# Nanobody variants against a four helix bundle protein from Cyanophyceae

The target, a four helix bundle protein: MGGTPKTALPPQDRAASLTDQIRRSSRSVCANLAEAWRKRRYKAAFVAKLNDCEAEAAETQVWLTFAVKCQYLTVEEVRELYGNYNQILSGLVKMIINPDNWLLD

The starting nanobody, numbered sequentially along its chain: EVQLVESGGGLVQPGGSLTLSCAASGFSFSTDGMAWYRQAPGKKRELVAGIFDFGLTFYMDSVKGRFTISRDNAKNSVYLQMNSLRAEDTAVYYCAADVKREGKLREYWGQGTLVTVSS

Here is the predicted structure of the unmutated complex.
Amino acid sequence: MGGTPKTALPPQDRAASLTDQIRRSSRSVCANLAEAWRKRRYKAAFVAKLNDCEAEAAETQVWLTFAVKCQYLTVEEVRELYGNYNQILSGLVKMIINPDNWLLD
Amino acid sequence: EVQLVESGGGLVQPGGSLTLSCAASGFSFSTDGMAWYRQAPGKKRELVAGIFDFGLTFYMDSVKGRFTISRDNAKNSVYLQMNSLRAEDTAVYYCAADVKREGKLREYWGQGTLVTVSS
């Protein structure tokens, strides 16, 4: 899913919009992950929240990529954060593929 | 057999810091998730922070940026570093661990440690 605005913006307005979208999706990953933890007794609910987390984490990486490609941020400025999202995605995939290993009795 | 013992609670002024510790025994520390919960008087117990066995952490919104969960497998311990404490953080804090028993995860709880934020 691309960003919310479809119109061309001046470079400064685009940088601010991308920053807001990165903050929004980053907070959403955290919120969905906490909710997934609380739903570990219900497999379908657990996996649904994990899928939400995965989508938001991937969306965050897309916005980071756009920020670098549009020269709003350098590769150096986003390297650690992008890598952190790779780790998040890897962990989410482990849980989505084999959710029974993380369900509470 | 499974034992979780919290410590580090106490009285602290607003804006202060505390580190909570949870010493764990009777299970493999590195295979399961752990979390901190809290319960204020008259309130439901609520999730504060958690850490999965592969290291991914998460926090409730009101503590994100102020609290940090971490684990030390060599000491069989999980910690909650609490900074910039506020009156609404006053609660009994519980450590919880997910332990695999007979192929299923079961949730175990400590007895709790009281944190009071007051001037």

All structures and binding outcomes here are computed predictions, with no measured affinities behind them.

## 1. R106→W

What happens when tryptophan replaces this arginine in the binder's CDR3? The edit is predicted to weaken binding sharply. The arginine only grazes target L104 and D105, yet the mutant has no reliable bound structure. A bulky, neutral ring may suit that acidic chain end poorly. The starting design remains our baseline.

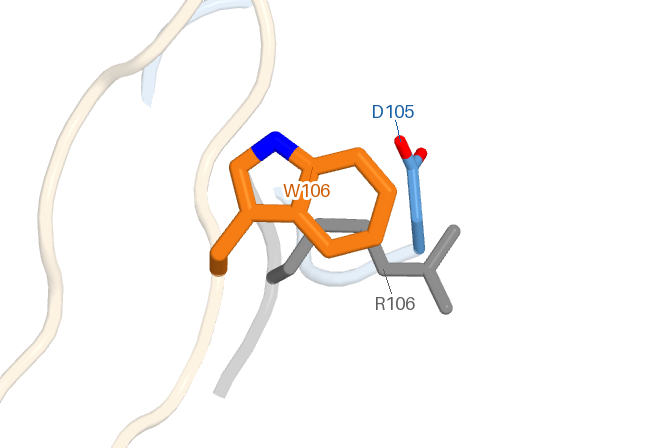
R106→W beside target D105, with the old side chain gray, the new one orange and the target blue. Here and below, any dashes link polar atoms that lie close in one sampled model; the discussion ignores those that don't recur across predictions.

## 2. K100→L

How does leucine fare in place of a CDR3 lysine? It is predicted to diminish binding greatly, so the baseline stands. The lysine just brushes target N101, and with leucine no convincing complex emerges. So faint a contact does not explain so large an effect.

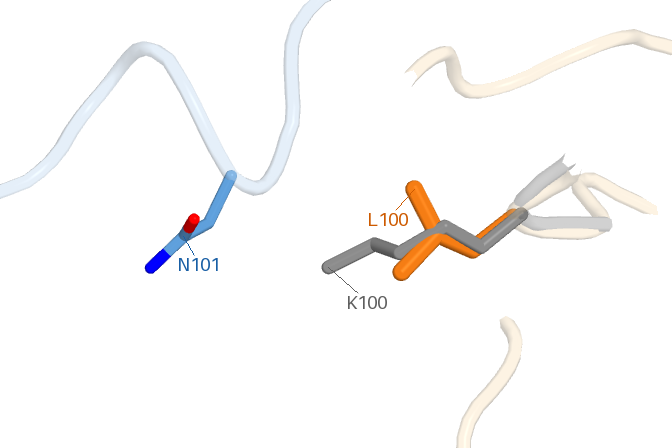
K100→L near target N101, with the mutant overlaid on the baseline's pose.

## 3. F54→I

What if a CDR2 phenylalanine becomes isoleucine? This is predicted to strengthen binding greatly, and the mutant becomes the baseline. The ring lay against target G91, M95 and W102; isoleucine keeps the first two.

Its neighbours gain: binder F52 reaches target F46, binder D53 hydrogen-bonds to target W102, and binder L56 meets target L92, although framework L47 leaves target A34. A smaller aliphatic side chain may let the whole loop settle better against the helices.

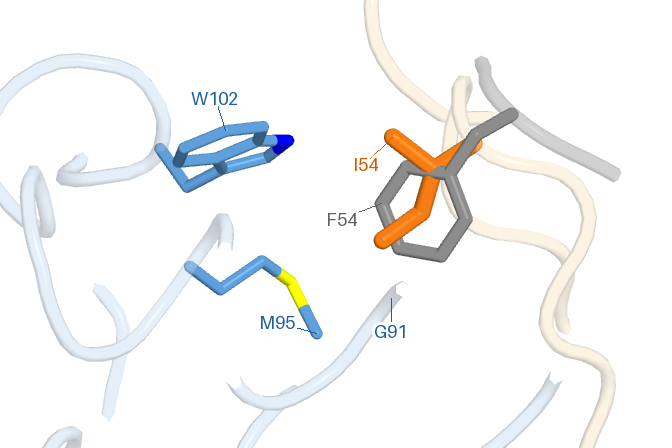
F54→I among target G91, M95 and W102.

## 4. D32→S and K100→R

Suppose CDR1 trades an aspartate for serine while CDR3 trades a lysine for arginine: what follows? Together they are predicted to boost binding, and both are carried forward. Each old residue skimmed target N101. Serine makes no lasting contact, while arginine hydrogen-bonds to the backbone of N101. Its longer reach may help, but neither edit can be credited alone.

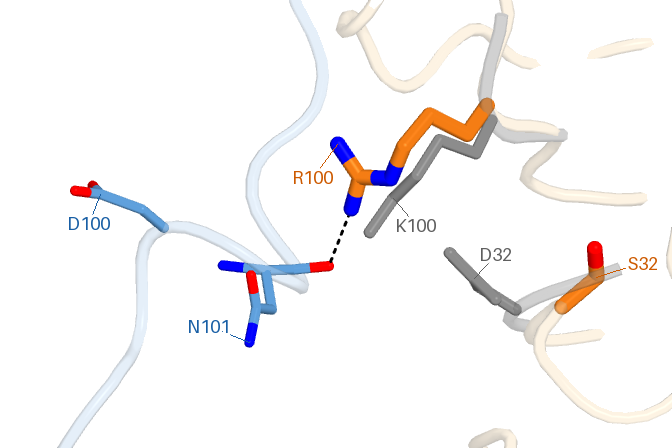
K100→R and D32→S with target D100 and N101.

## 5. Y59→F and K104→Y

What comes of removing a CDR2 hydroxyl and adding a CDR3 ring? The pair is predicted to weaken binding severely and is dropped. In the baseline, binder Y59 rests on target C30 and binder K104 on target D105. The mutant cannot be placed with confidence. Losing a positive charge beside an aspartate could matter, though so could the missing hydroxyl.

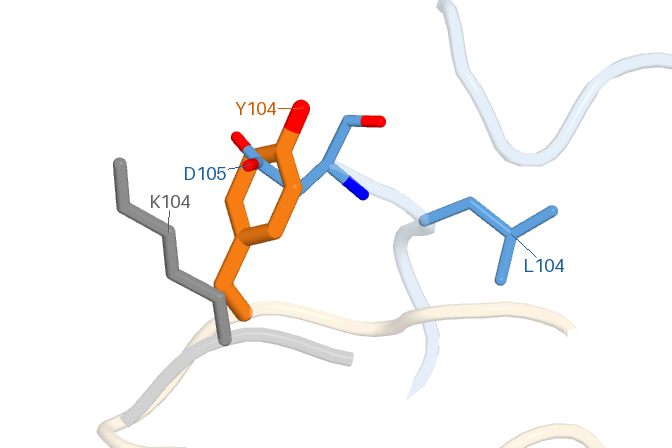
K104→Y near target L104 and D105, superimposed on the baseline's pose.

## 6. S32→N and D98→S

How about asparagine in CDR1 with serine in CDR3? These edits are predicted to diminish binding markedly, and neither is kept. Binder position 32 has no stable contact either way. Binder D98 lay against target W37 and L104 and formed a salt bridge with R40; serine offers only a hydrogen bond to R40. The nanobody shifts, and its E107 leaves target L104. The lost charge pair is a plausible cause.

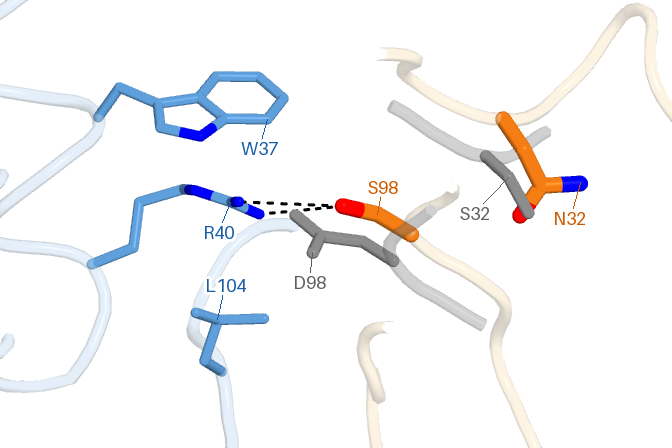
D98→S and S32→N with target W37, R40 and L104.

## 7. M34→V and R100→T

What do two small branched residues do, one in CDR1 and one in CDR3? Predicted binding is essentially unchanged, and the baseline stays. Binder position 34 only grazes target W37 with either side chain. Threonine gives up the hydrogen bond to target N101, while framework M60 gains contact with target R38. That hydrogen bond therefore looks dispensable, at least in this combination.

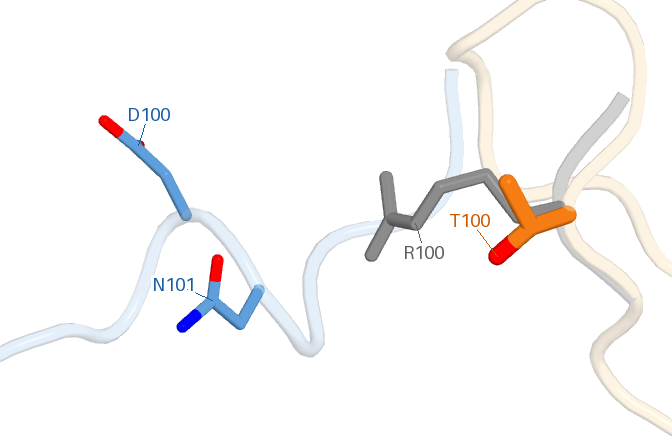
R100→T beside target D100 and N101.

## 8. E107→F

And if a CDR3 glutamate turns into phenylalanine? The edit is predicted to leave binding about the same and is not adopted. Glutamate formed a salt bridge with target R40 and touched L104. The ring keeps L104 and adds target W37, so new nonpolar contact may offset the lost bridge.

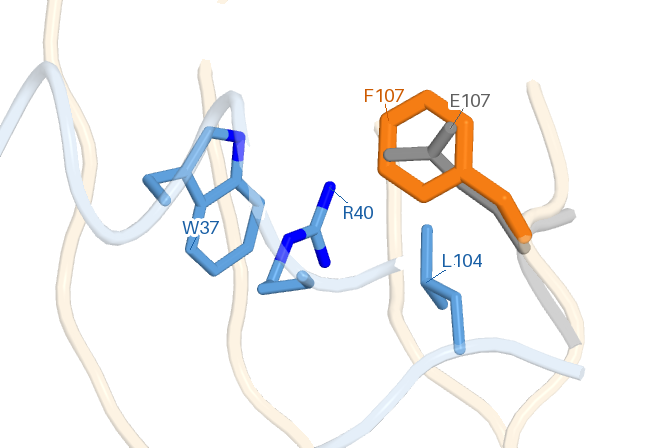
E107→F with target W37, R40 and L104.

## 9. A35→Y and D53→Y

What would you expect from a new tyrosine in both CDR1 and CDR2? They are predicted to weaken binding drastically, leaving the baseline in place. Binder A35 sat against target W37, and binder D53 hydrogen-bonded to target W102. No dependable complex is found for the mutant. A tyrosine may not fit where alanine already meets the target, but either edit could be responsible.

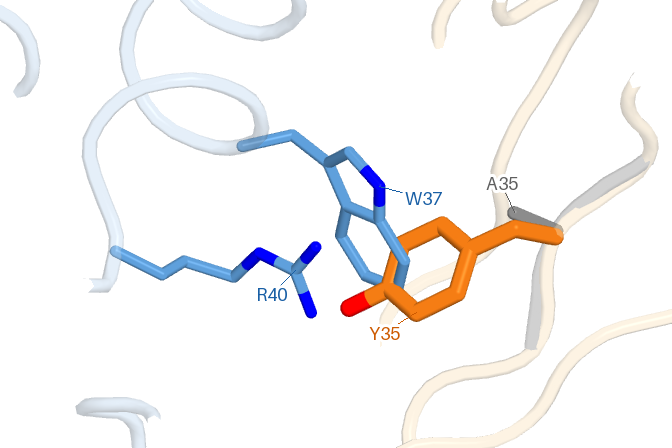
A35→Y near target W37 and R40, laid over the baseline's pose.

## 10. D98→Q

How does glutamine compare with aspartate at this CDR3 position? It is predicted to diminish binding, so aspartate stays. Glutamine still touches target W37, and it both leans on and hydrogen-bonds to R40, but the salt bridge and the contact with target L104 are gone. This lone edit, in line with the earlier serine mutant, suggests that negative charge matters here.

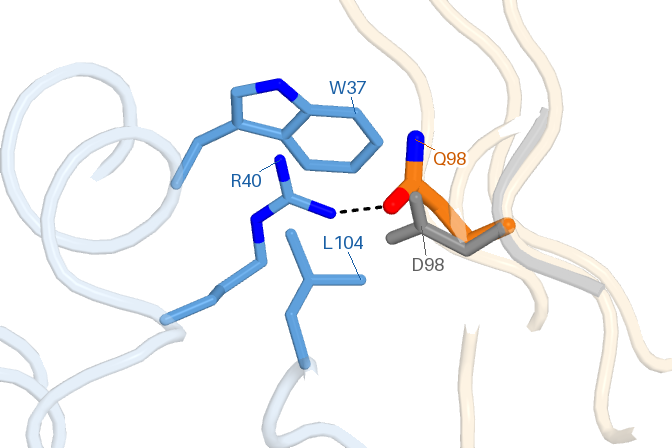
D98→Q with target W37, R40 and L104.

## 11. F52→D

What does an acid do in place of this CDR2 ring? The swap is predicted to weaken binding greatly and is set aside. Binder F52 nestled against target W37 and M95, whereas the mutant has no trustworthy pose. Aspartate would supply little nonpolar surface, and burying its charge there is probably costly.

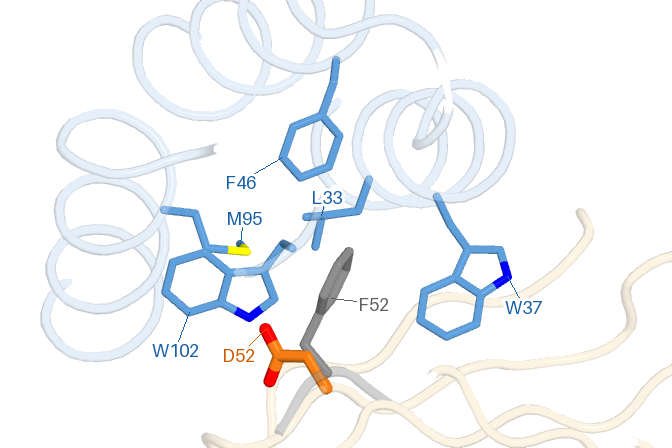
F52→D overlaid on the baseline's pose, with target L33, W37, F46, M95 and W102.

## 12. I51→L and D53→S

What happens when CDR2 changes on both sides of F52? The combination is predicted to strengthen binding and becomes the baseline. Binder position 51 still only brushes target W37, and serine preserves the hydrogen bond to target W102.

The differences lie elsewhere: binder F52 gains target A36 and binder I54 gains target W102, while binder E107 loses target L104. The loop may seat more snugly, though the two edits' shares cannot be separated.

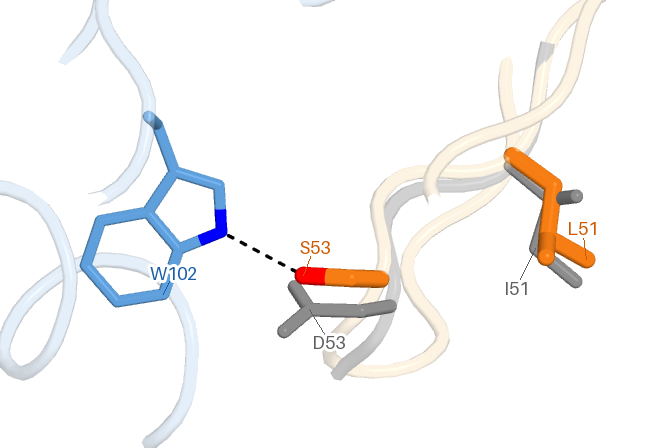
D53→S and I51→L with target W102.

## 13. L56→Y

Where does tyrosine rank against this CDR2 leucine? The edit is predicted to diminish binding, and leucine is retained. Leucine contacted target L33, I88, G91 and L92. Tyrosine exchanges L33 and L92 for Q87 and M95, and hydrogen-bonds to the target backbone at Q87, I88 and G91. Framework L47 also loses target R38. The new bonds apparently do not repay the lost aliphatic fit.

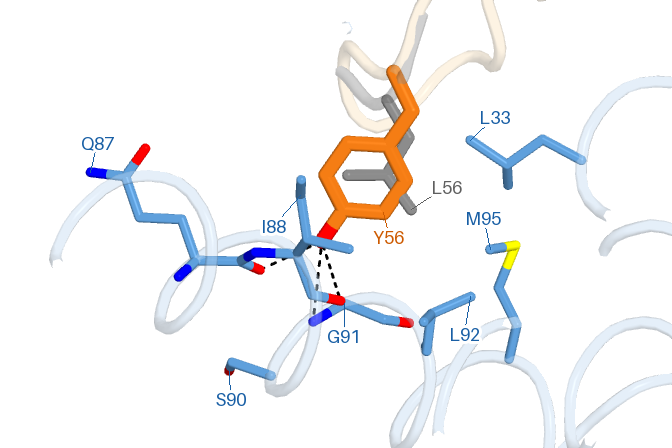
L56→Y among target L33, Q87, I88, S90, G91, L92 and M95.

## 14. F52→S

What about a small, uncharged residue at CDR2 position 52? Serine is predicted to weaken binding severely, so the baseline holds. The phenylalanine now touches target L33, A36, W37, F46 and M95, and without it no clear binding arrangement appears. Since serine is neutral, losing the ring seems damaging even when no charge is introduced.

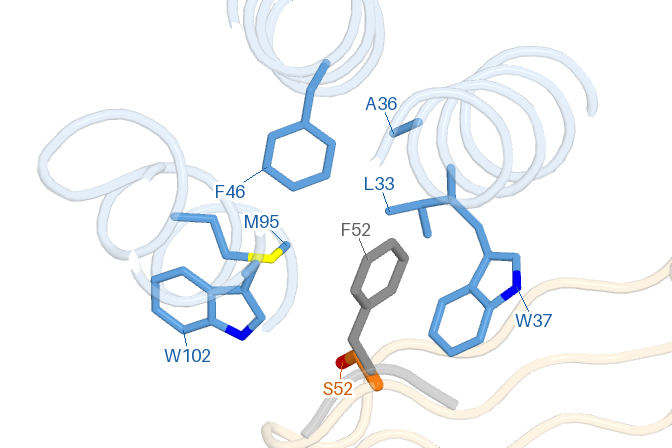
F52→S placed on the baseline's pose, with target L33, A36, W37, F46, M95 and W102.

## 15. F52→S and F58→Y

How does that serine behave alongside a new CDR2 tyrosine? This pair is also predicted to diminish binding greatly and is discarded. Binder F58 shared target L33 and W37 with F52 and also touched A34. Again the mutant's placement is uncertain. F52→S was enough for a large loss, so we learn only that tyrosine does not rescue it.

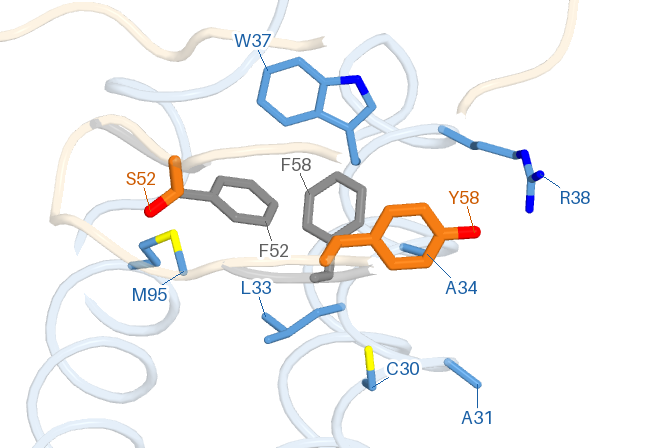
F52→S and F58→Y on the baseline's pose, with target C30, A31, L33, A34, W37, R38 and M95.

## 16. S53→D and R106→K

What if aspartate returns to CDR2 while a CDR3 arginine becomes lysine? The two are predicted to weaken binding and go no further. Binder R106 forms a salt bridge with target D105 in the baseline; lysine merely skims L104 and D105. Aspartate keeps the hydrogen bond to target W102 and also presses against it. Binder F52 loses target A36, while binder E107 regains target L104. Either edit might account for the decline.

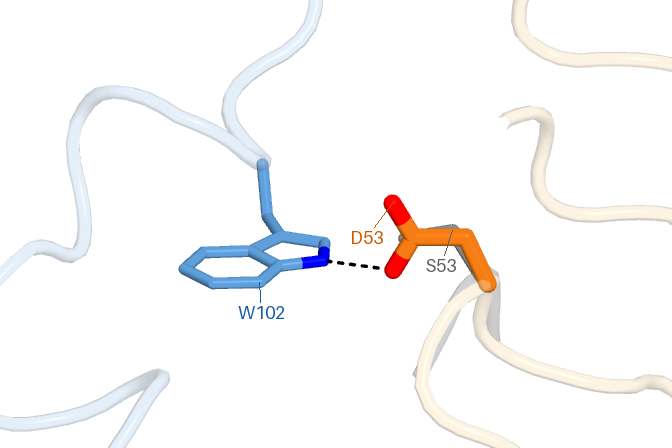
S53→D beside target W102.

## 17. I54→L

Does it matter where this CDR2 side chain branches? Binding is predicted to stay much the same, and isoleucine remains. Leucine keeps target G91 and W102 and trades M95 for K94, suggesting that either aliphatic shape fits.

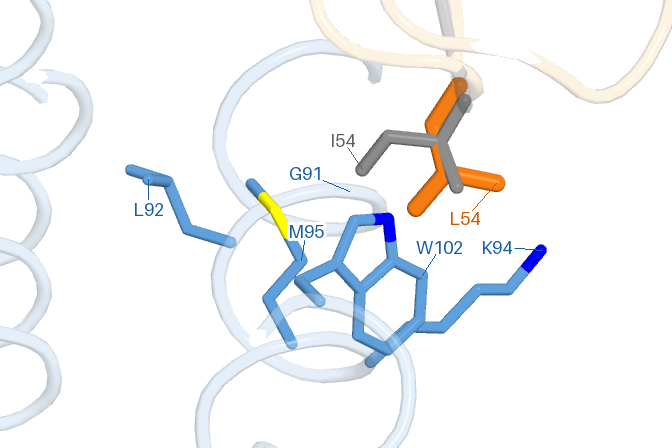
I54→L with target G91, L92, K94, M95 and W102.

## 18. F52→K

How does a long, flexible lysine do at CDR2 position 52? It is predicted to diminish binding sharply and is not kept. Phenylalanine lay among target L33, A36, W37, F46 and M95, but lysine yields no credible complex. Acidic, neutral polar and basic replacements all fare badly, which points to a need for hydrophobic bulk.

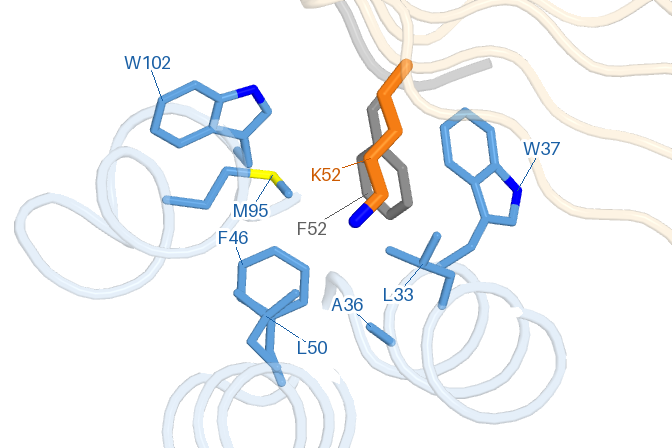
F52→K superimposed on the baseline's pose, with target L33, A36, W37, F46, L50, M95 and W102.

## What this target wants

The best design is mutant 12, carrying D32→S, I51→L, D53→S, F54→I and K100→R. Together these are predicted to strengthen binding greatly over the start, and the interface is modelled with confidence.

Its sequence: EVQLVESGGGLVQPGGSLTLSCAASGFSFSTSGMAWYRQAPGKKRELVAGLFSIGLTFYMDSVKGRFTISRDNAKNSVYLQMNSLRAEDTAVYYCAADVRREGKLREYWGQGTLVTVSS

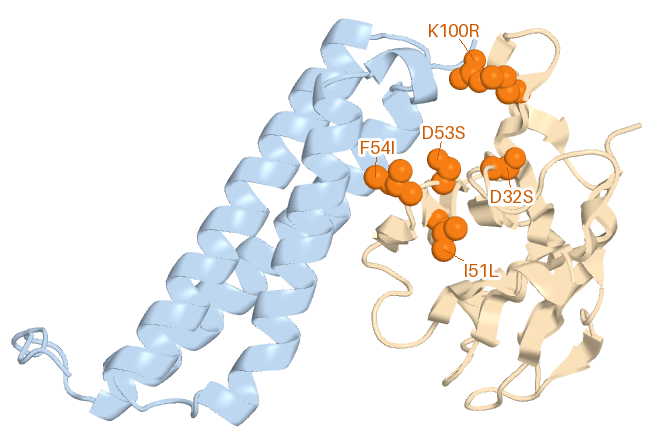
The final complex, with the target pale blue, the binder pale orange and side chains that differ from the start as orange spheres.

The predictions favor a hydrophobic CDR2 against the target's helices. Binder F52 occupies the patch around target W37, F46 and M95, with binder F58 alongside. Isoleucine or leucine suits binder position 54 and leucine suits 56, while serine at 53, tested together with leucine at 51, hydrogen-bonds to target W102.

In CDR3, they favor aspartate at 98 facing target R40, and keeping binder K104 and R106 near target D105. Binder L105, never varied, pairs its backbone with D105. Position 107 accepts glutamate or phenylalanine, and the better-ranked designs keep a polar residue at 100.

The predictions argue against polar or charged residues at binder position 52, phenylalanine at 54, tyrosine at 56, a neutral residue at 98, leucine at 100 and tryptophan at 106. Tyrosines at 35, 53 and 104 also deserve caution, though each was tried only as part of a pair.